Changing an antibody Fv against HypA

The antibody covers a patch of the hydrogenase maturation factor HypA (Terrabacteria group) made up of an arginine-bearing helix, the loop after it, and a strand leading into the C-terminal tail. Every structure and effect described here is a computer prediction, not a laboratory measurement.

Target: MHEVGLAEDLIAAALRRSAGRRVVRAKVHVGTRHRVDQASMEQAFAMVAQGTDLEGAALEMVVVPATSTCRACGTRIQAPDLVMSCTGCGGLDLTLSGGDELMLESIELAPSAQSRAS

Starting Fv: VH: QVQLQQSGPGLVKPSQTLSLTCGISGDSVSSSTSVWNWLRQSPSRGLEWLGRTYYRSSWSNDYAVSMKSRITINPDTSRNQFSLQLNSVTPEDTAVYYCARDDLENGGPPDQLADVWGRGTLVTVSS VL: QSVLTQPPSASGTPGQRVTISCSGSSSNIGSGGVNWYQQVPGKPPKLLIYYNDKRPSGVSDRFSGSKSGTSASLAISGLQSEDEADYYCEALDFRILDDVFGGGTKLTVL

Folding the sequences together gives this model.
Amino acid sequence: MHEVGLAEDLIAAALRRSAGRRVVRAKVHVGTRHRVDQASMEQAFAMVAQGTDLEGAALEMVVVPATSTCRACGTRIQAPDLVMSCTGCGGLDLTLSGGDELMLESIELAPSAQSRAS
Amino acid sequence: QVQLQQSGPGLVKPSQTLSLTCGISGDSVSSSTSVWNWLRQSPSRGLEWLGRTYYRSSWSNDYAVSMKSRITINPDTSRNQFSLQLNSVTPEDTAVYYCARDDLENGGPPDQLADVWGRGTLVTVSS
Amino acid sequence: QSVLTQPPSASGTPGQRVTISCSGSSSNIGSGGVNWYQQVPGKPPKLLIYYNDKRPSGVSDRFSGSKSGTSASLAISGLQSEDEADYYCEALDFRILDDVFGGGTKLTVL
């Protein structure tokens, strides 16, 4: 599944960063052009994380919209998908930017055993 | 405060093994939160990450894909140091070699590389 | 031969704003955070910007970073003579799981 491949990439990066420490939370950015919803991504993440230092980690997902800019009138349109025409002038000459993000922003590590006091 | 002291020969002949050592003061090589890195820097390739070692419940190593057939990084807990061995060197391995510590994992940025660096050791590979 | 592409040099006069670009691919800059390092000659690199636009403690707010698509930019405002150094971008490449670096930009303050 598409979501599983995205989760694999994010989890590989997170495991590289955690350096053998258990992860309790990961914050990621996912562009709308990947065409995934939060529930599907959370399920794929949990499935791929099984048996790794990310098992049971909470996923915080920031959804990043794409922007269409009309070259005729300069109108900018933020939408989950490519728009077909300018809402300002009706023109068809639009350029698309953003919305393709797949990014690990941060991880939170479980407290070190050495930090616990008796 | 943590300090890193590098040592090793500055001249190595082609096909031989490059060996460097990084001594640690102010931290332990077996710290459960530290990661110990080797990097190098040359005019032709710029800065390159070579690999790392760290201890959690056991020792782990990660090596750059391009280097993993030739590289070994070993911790030495009795001397509180870690070493780099790079086999079968060529003149393209001529570089300034750095050791570095990363200890910014608790809520910190996931991509931050090394907060403490050694001074660097120029290693020239020449016949 | 660096994985990330930077201009080899940049220059400006004191007080000006200078930008240094860094180009990568979807598997590195496009998918992860970008770090910037300052290296004064004879010294090891020092972290300047992490995760695209964040500054560590002790780094002046004259330094800022940004990212768009597979490109990143370091901006230095109010240029000072001590800013003369080499600047490197770095990102994690998700396909090979290695940190990759730009070739460096030598900044000259005129």

HC and LC mark the antibody's heavy and light chains, and residues without a prefix belong to the target. Numbering is sequential along each chain. At the start, CDR-H2 and CDR-L3 surround target Arg16, while CDR-H3 meets Arg17 and Arg21. Each mutant is built on and compared with the baseline, the best design so far, and only favorable mutants are carried forward.

Mutant 1. HC Pro109→Leu with LC Ser31→Gly has a positive predicted effect and becomes the baseline. In CDR-L1, the serine only grazes the target strand, whereas glycine makes a backbone-to-backbone hydrogen bond with Leu104, perhaps because having no side chain lets it approach closely. In CDR-H3, leucine just reaches Ile107, where proline has no steady contact, and HC Gln112 now engages Arg17. Either change could supply the gain.

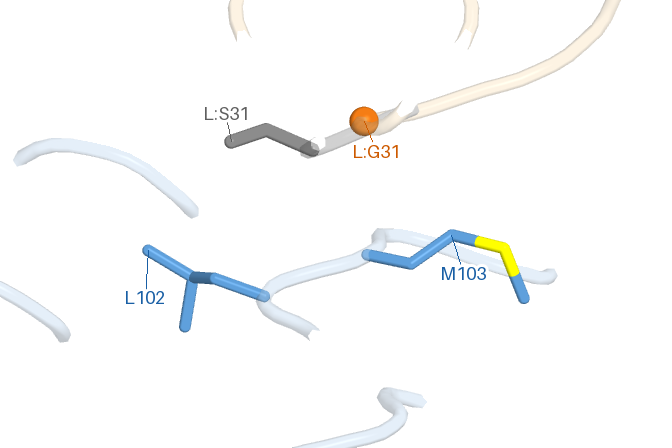
LC Ser31→Gly beside Leu102 and Met103, with the old side chain gray, the new residue orange and the target blue. Only one of the repeated predictions is pictured each time, with dashes for its possible hydrogen bonds; a bond that most other predictions lack is treated as absent in the text.

Mutant 2. LC Leu97→Ile with LC Asp99→Tyr is computed to be strongly unfavorable. Within CDR-L3, isoleucine keeps the contact with Ala12 and also reaches Arg16. Tyrosine rests against Arg16 but cannot replace the aspartate's salt bridge to it. Losing that charge partner is the likelier cost.

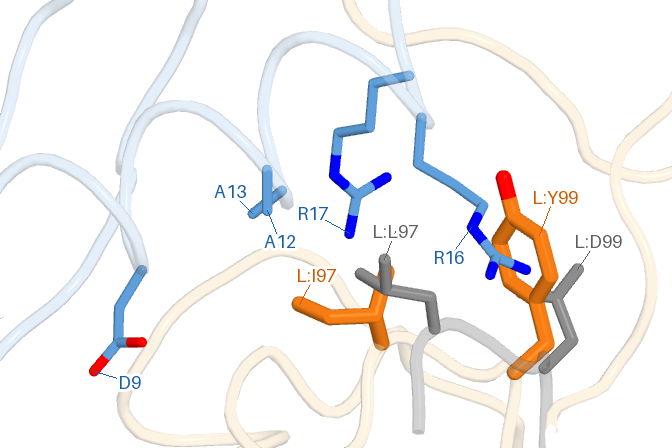
LC Leu97→Ile and LC Asp99→Tyr near target Ala12, Ala13 and Arg16.

Mutant 3. For HC Tyr54→Arg with HC Leu104→Ile, the predicted effect is strongly negative. In the baseline, the CDR-H2 tyrosine lies against Ala19, and the CDR-H3 leucine's backbone hydrogen-bonds to Arg21. The mutant cannot be placed reliably, so its contacts are unknown. Adding positive charge beside an arginine-rich surface is one plausible problem.

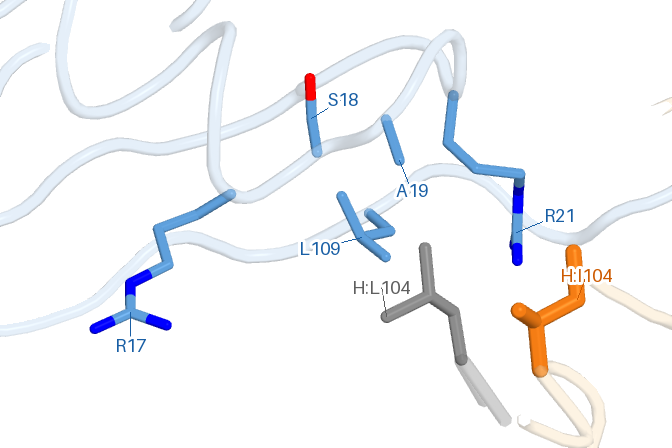
HC Leu104→Ile laid onto the baseline pose, near target Arg17, Ala19 and Arg21.

Mutant 4. LC Gly31→Asp and LC Phe94→Pro together are computed to be highly unfavorable. Aspartate loses the backbone bond to Leu104 and sits loosely near Asp100, whose like charge may repel it. In CDR-L3, proline gives up the aromatic ring's packing against Ala13 and only skims Asp9 and Leu102.

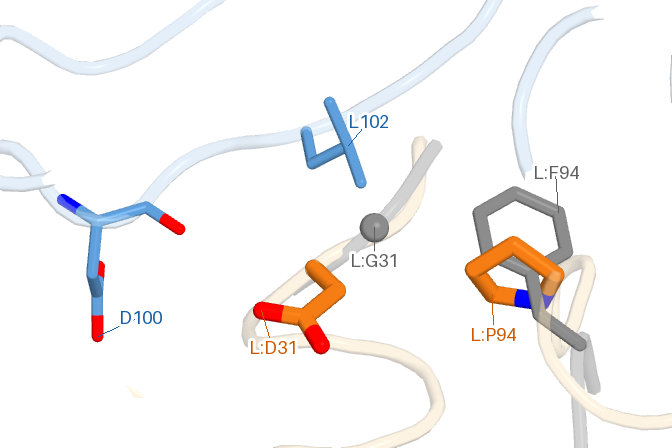
LC Gly31→Asp and LC Phe94→Pro near target Asp100 and Leu102, with the old binder laid onto the new pose.

Mutant 5. The predicted effect of LC Leu92→Tyr with LC Phe94→Met is negative. The CDR-L3 leucine lies against Arg16 and Arg17, while tyrosine covers Ala13 and Arg16. Methionine keeps Ala13 and adds Leu102 and Met103, and LC Asp98 gains a salt bridge to Arg16. However, HC Gln112 also lets go of Arg17, so losses around that arginine may outweigh the additions.

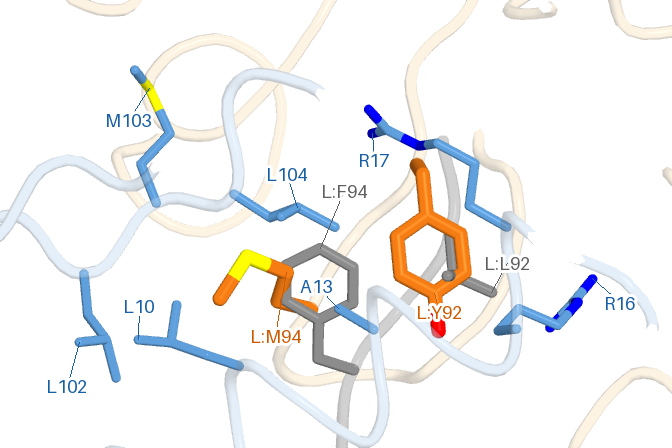
LC Leu92→Tyr and LC Phe94→Met among target Ala13, Arg16, Arg17, Leu102 and Met103.

Mutant 6. Combining LC Gly31→Tyr with LC Leu92→Lys has a large negative predicted effect. No dependable complex emerges, but the baseline suggests possible causes. Tyrosine adds bulk where glycine bonds to the Leu104 backbone, and lysine brings positive charge to a site touching Arg16 and Arg17.

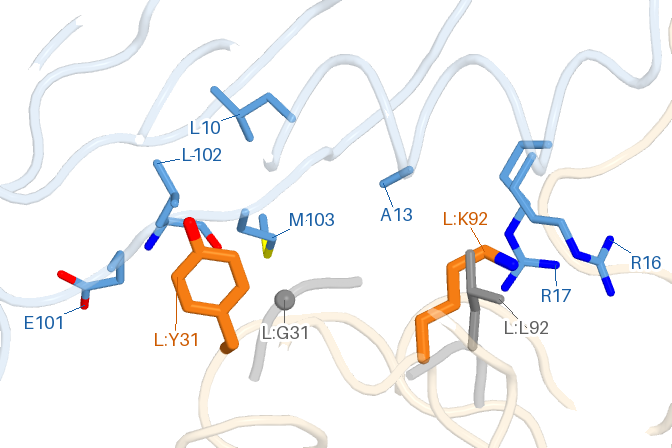
LC Gly31→Tyr and LC Leu92→Lys laid onto the baseline pose, near target Arg16, Arg17, Leu102 and Met103.

Mutant 7. HC Glu105→Asn with LC Gly31→Pro is computed to be unfavorable. The CDR-H3 position makes only glancing contact either way. Proline lacks an amide hydrogen and restricts the backbone, and the bond to Leu104 disappears, which makes the LC change the more likely cause.

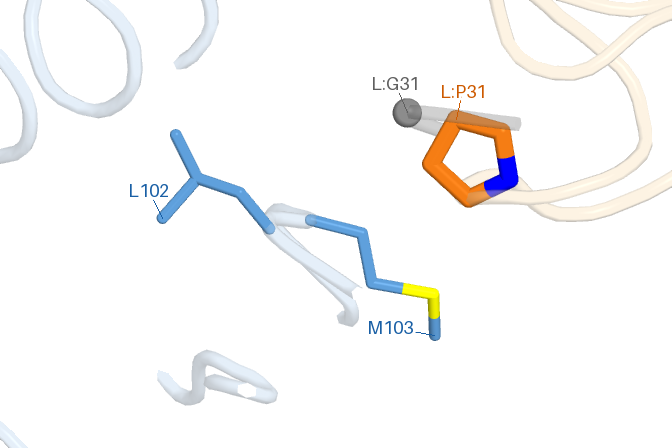
LC Gly31→Pro beside target Leu102 and Met103.

Mutant 8. With HC Arg52→Tyr and HC Tyr54→Gln, the predicted effect is strongly negative. Despite their like charges, the CDR-H2 arginine lies against Arg16 and hydrogen-bonds to its backbone, and both original residues cover Ala19. The mutant's placement is uncertain, but its side chains may be unable to reproduce this fit around the end of the helix.

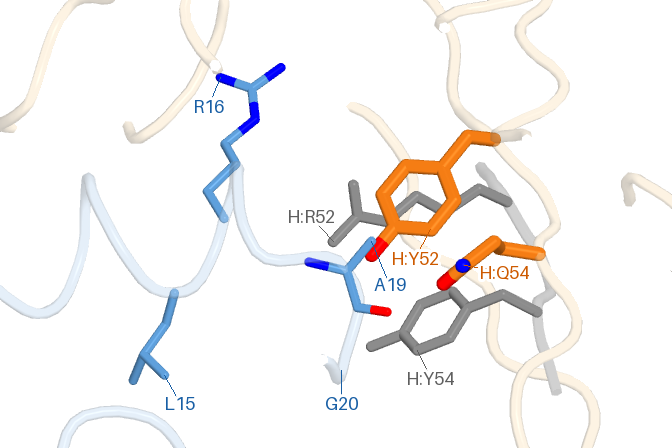
HC Arg52→Tyr and HC Tyr54→Gln near target Leu15, Arg16, Ala19 and Gly20.

Mutant 9. HC Ser32→Leu plus HC Arg56→Tyr is computed to be very unfavorable. In the baseline, the CDR-H1 serine only brushes Arg21, Ser112 and Gln114, whereas the CDR-H2 arginine bonds to the Ala19 backbone and runs along Gly20 and Arg21. The arginine seems to have more to lose, though there is no trustworthy mutant structure to confirm it.

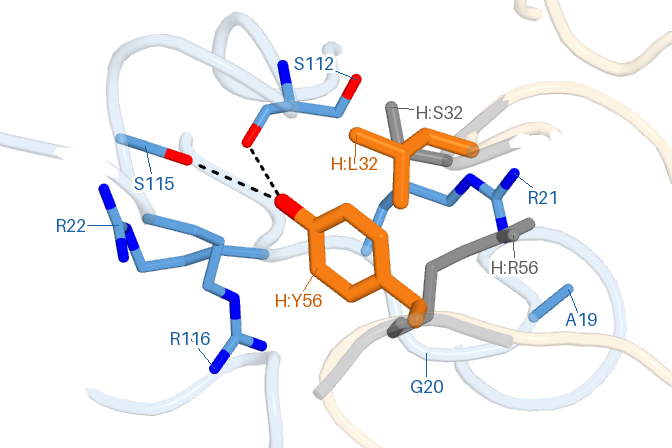
HC Ser32→Leu and HC Arg56→Tyr near target Ala19, Gly20, Arg21 and Ser112.

Mutant 10. Pairing HC Arg56→Tyr with LC Asp99→Asn gives a strongly negative predicted effect. The changes remove both the arginine that grips the Ala19 backbone and the charge that pairs with Arg16, and the complex cannot be modelled with confidence. Both positions also feature in earlier unfavorable pairs, but neither is tested alone.

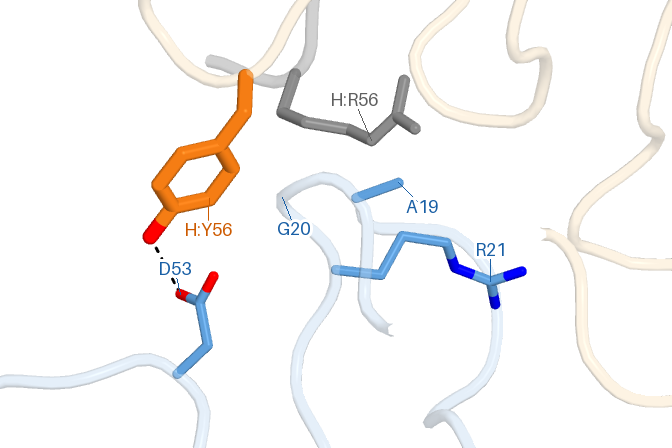
HC Arg56→Tyr near target Ala19, Gly20, Arg21 and Asp53.

Mutant 11. HC Ser30→Thr with HC Gly108→Ile is computed to be favorable, and both changes join the baseline. Their own contacts explain little: the CDR-H1 position has no steady partner, and the CDR-H3 position grazes Ile107 and Glu108 before and after. Nearby, however, HC Gly107 gains a backbone-to-backbone bond with target Leu109, as does HC Leu109 with target Ile107. The β-branched isoleucine may favor an extended loop that pairs with the target strand.

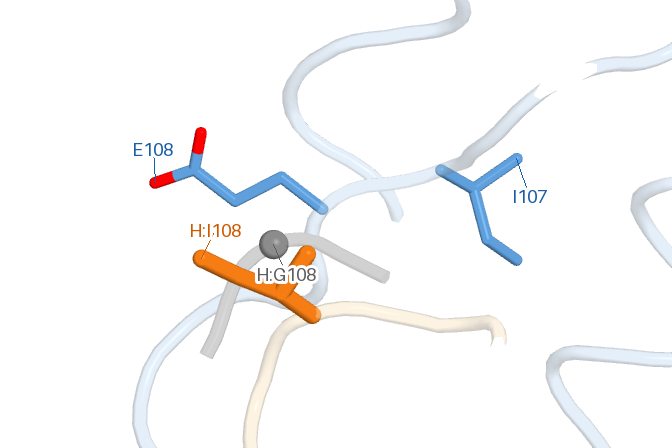
HC Gly108→Ile beside target Ile107 and Glu108.

Mutant 12. The predicted effect of HC Ser32→Asp with HC Pro110→Leu is positive, making this the new baseline. Where serine makes only light contact, aspartate hydrogen-bonds to Ser112 and to the backbone of Ala113 and Gln114. A carboxylate suits the exposed amide groups at the start of a helix, which may explain the gain. In CDR-H3, leucine touches Ser106 less closely than proline does, and its share is unclear.

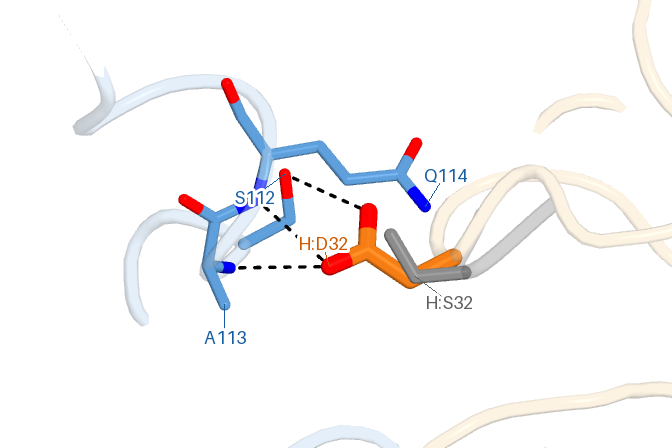
HC Ser32→Asp beside target Ser112, Ala113 and Gln114.

Mutant 13. HC Leu110→Glu with HC Asp111→Ser is computed to be roughly neutral. Serine gives up the aspartate's salt bridge to Arg17, while glutamate settles against Ser106 and bonds to Arg17 through its own backbone, as does HC Leu109. These new CDR-H3 contacts may offset the loss.

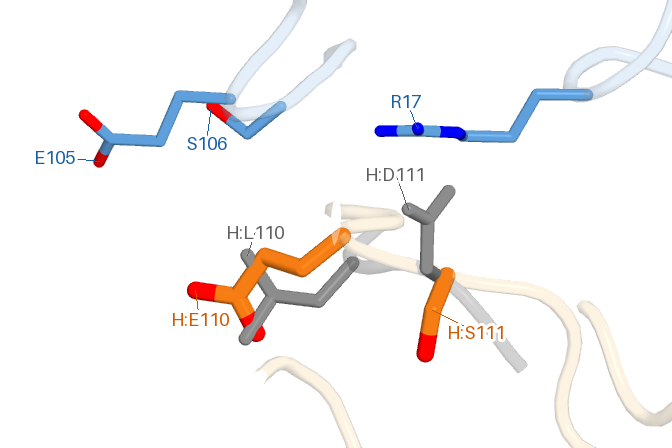
HC Leu110→Glu and HC Asp111→Ser near target Arg17, Glu105 and Ser106.

Mutant 14. HC Ser58→Lys with HC Gly107→Thr leaves the prediction about unchanged. The CDR-H2 position has no lasting target contact in either form. Threonine keeps glycine's bond to target Leu109, probably because that bond uses only backbone atoms and there is room for a small side chain.

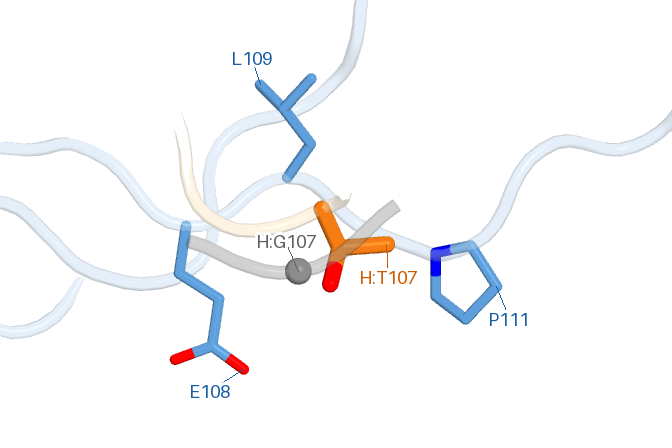
HC Gly107→Thr near target Glu108, Leu109 and Pro111.

Mutant 15. LC Gly30→Ile and LC Gly33→Leu are together computed to be strongly unfavorable. Both CDR-L1 glycines touch the target only lightly. Isoleucine likewise just skims it, while leucine presses against Arg17, which loses its contacts with HC Leu109 and its salt bridge to HC Asp111. The bond from LC Gly31 to Leu104 also goes, suggesting that added bulk displaces useful neighbors.

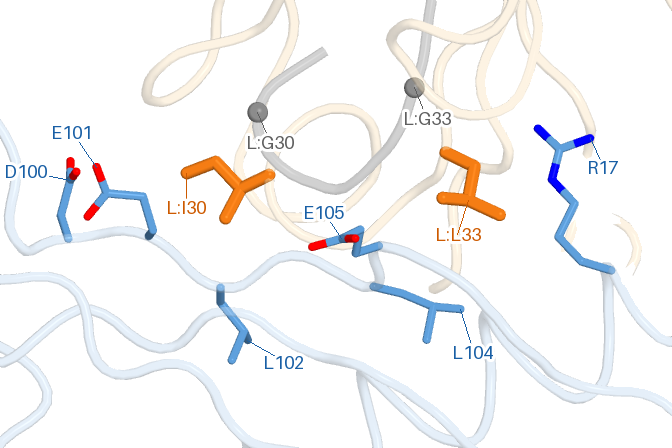
LC Gly30→Ile and LC Gly33→Leu near target Arg17, Glu101, Leu102 and Leu104.

Mutant 16. For HC Gly107→Thr with LC Asp98→Glu, the predicted effect is essentially neutral. Threonine again preserves the backbone bond to target Leu109. In CDR-L3, aspartate has no steady contact, and the longer glutamate only just reaches Arg16, without forming a salt bridge.

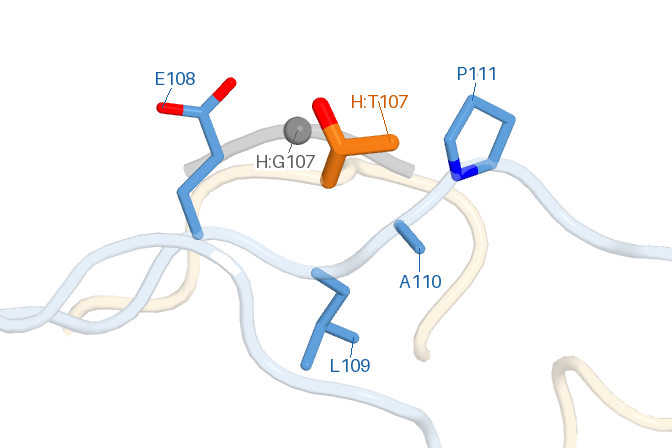
HC Gly107→Thr beside target Glu108, Leu109, Ala110 and Pro111.

Mutant 17. LC Gly30→Leu with LC Leu92→Ile has a negative predicted effect. The new CDR-L1 leucine brushes Glu101 instead of Leu102 and Met103, and the CDR-L3 isoleucine loses the packing against Arg16. LC Gly31 loses its bond to Leu104, and LC Arg95 its salt bridge to Asp9. As in mutant 15, enlarging LC Gly30 may distort its loop.

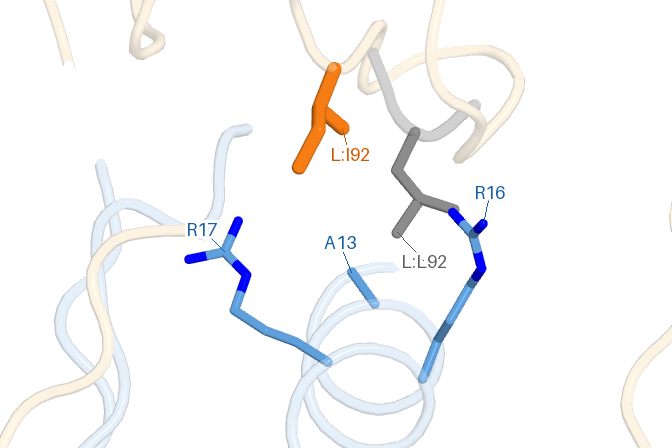
LC Leu92→Ile near target Ala13, Arg16 and Arg17.

The best design is mutant 12, computed to be far more favorable than the start, with a confidently predicted interface. It carries HC Ser30→Thr, HC Ser32→Asp, HC Gly108→Ile, HC Pro109→Leu, HC Pro110→Leu and LC Ser31→Gly.

Final Fv: VH: QVQLQQSGPGLVKPSQTLSLTCGISGDSVTSDTSVWNWLRQSPSRGLEWLGRTYYRSSWSNDYAVSMKSRITINPDTSRNQFSLQLNSVTPEDTAVYYCARDDLENGILLDQLADVWGRGTLVTVSS VL: QSVLTQPPSASGTPGQRVTISCSGSSSNIGGGGVNWYQQVPGKPPKLLIYYNDKRPSGVSDRFSGSKSGTSASLAISGLQSEDEADYYCEALDFRILDDVFGGGTKLTVL

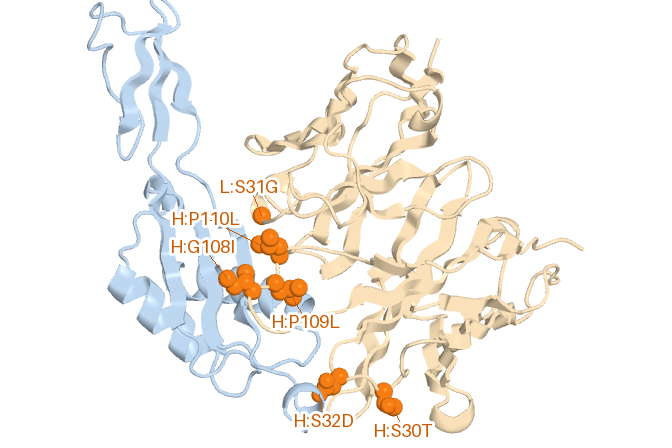
The whole final complex, with the target pale blue, the binder pale orange and side chains that differ from the start as orange spheres.

Around the target helix and its loop, the predictions favor keeping the original contacts. Arg16 takes an acidic partner in LC Asp99, packing from HC Trp49 and LC Leu92, and a hydrogen bond to its backbone from HC Arg52. The aromatic LC Phe94 rests on the helix, while HC Tyr54 and the long hydrogen-bond donor HC Arg56 hold the loop at Ala19.

Along the strand and tail, they favor bonds to the target backbone. That means glycine at LC 31, hydrophobic HC Ile108 and HC Leu109 alongside the strand, and a short acidic side chain at HC 32. Because the changes come in pairs, these individual preferences are inferences.

The predictions tolerate some variation at HC 58, HC 107 and LC 98, and at HC 110 and HC 111 together. They argue against enlarging the CDR-L1 glycines at LC 30, LC 31 and LC 33, removing the charge of LC Asp99, or replacing packing residues with positive ones beside the target's arginines.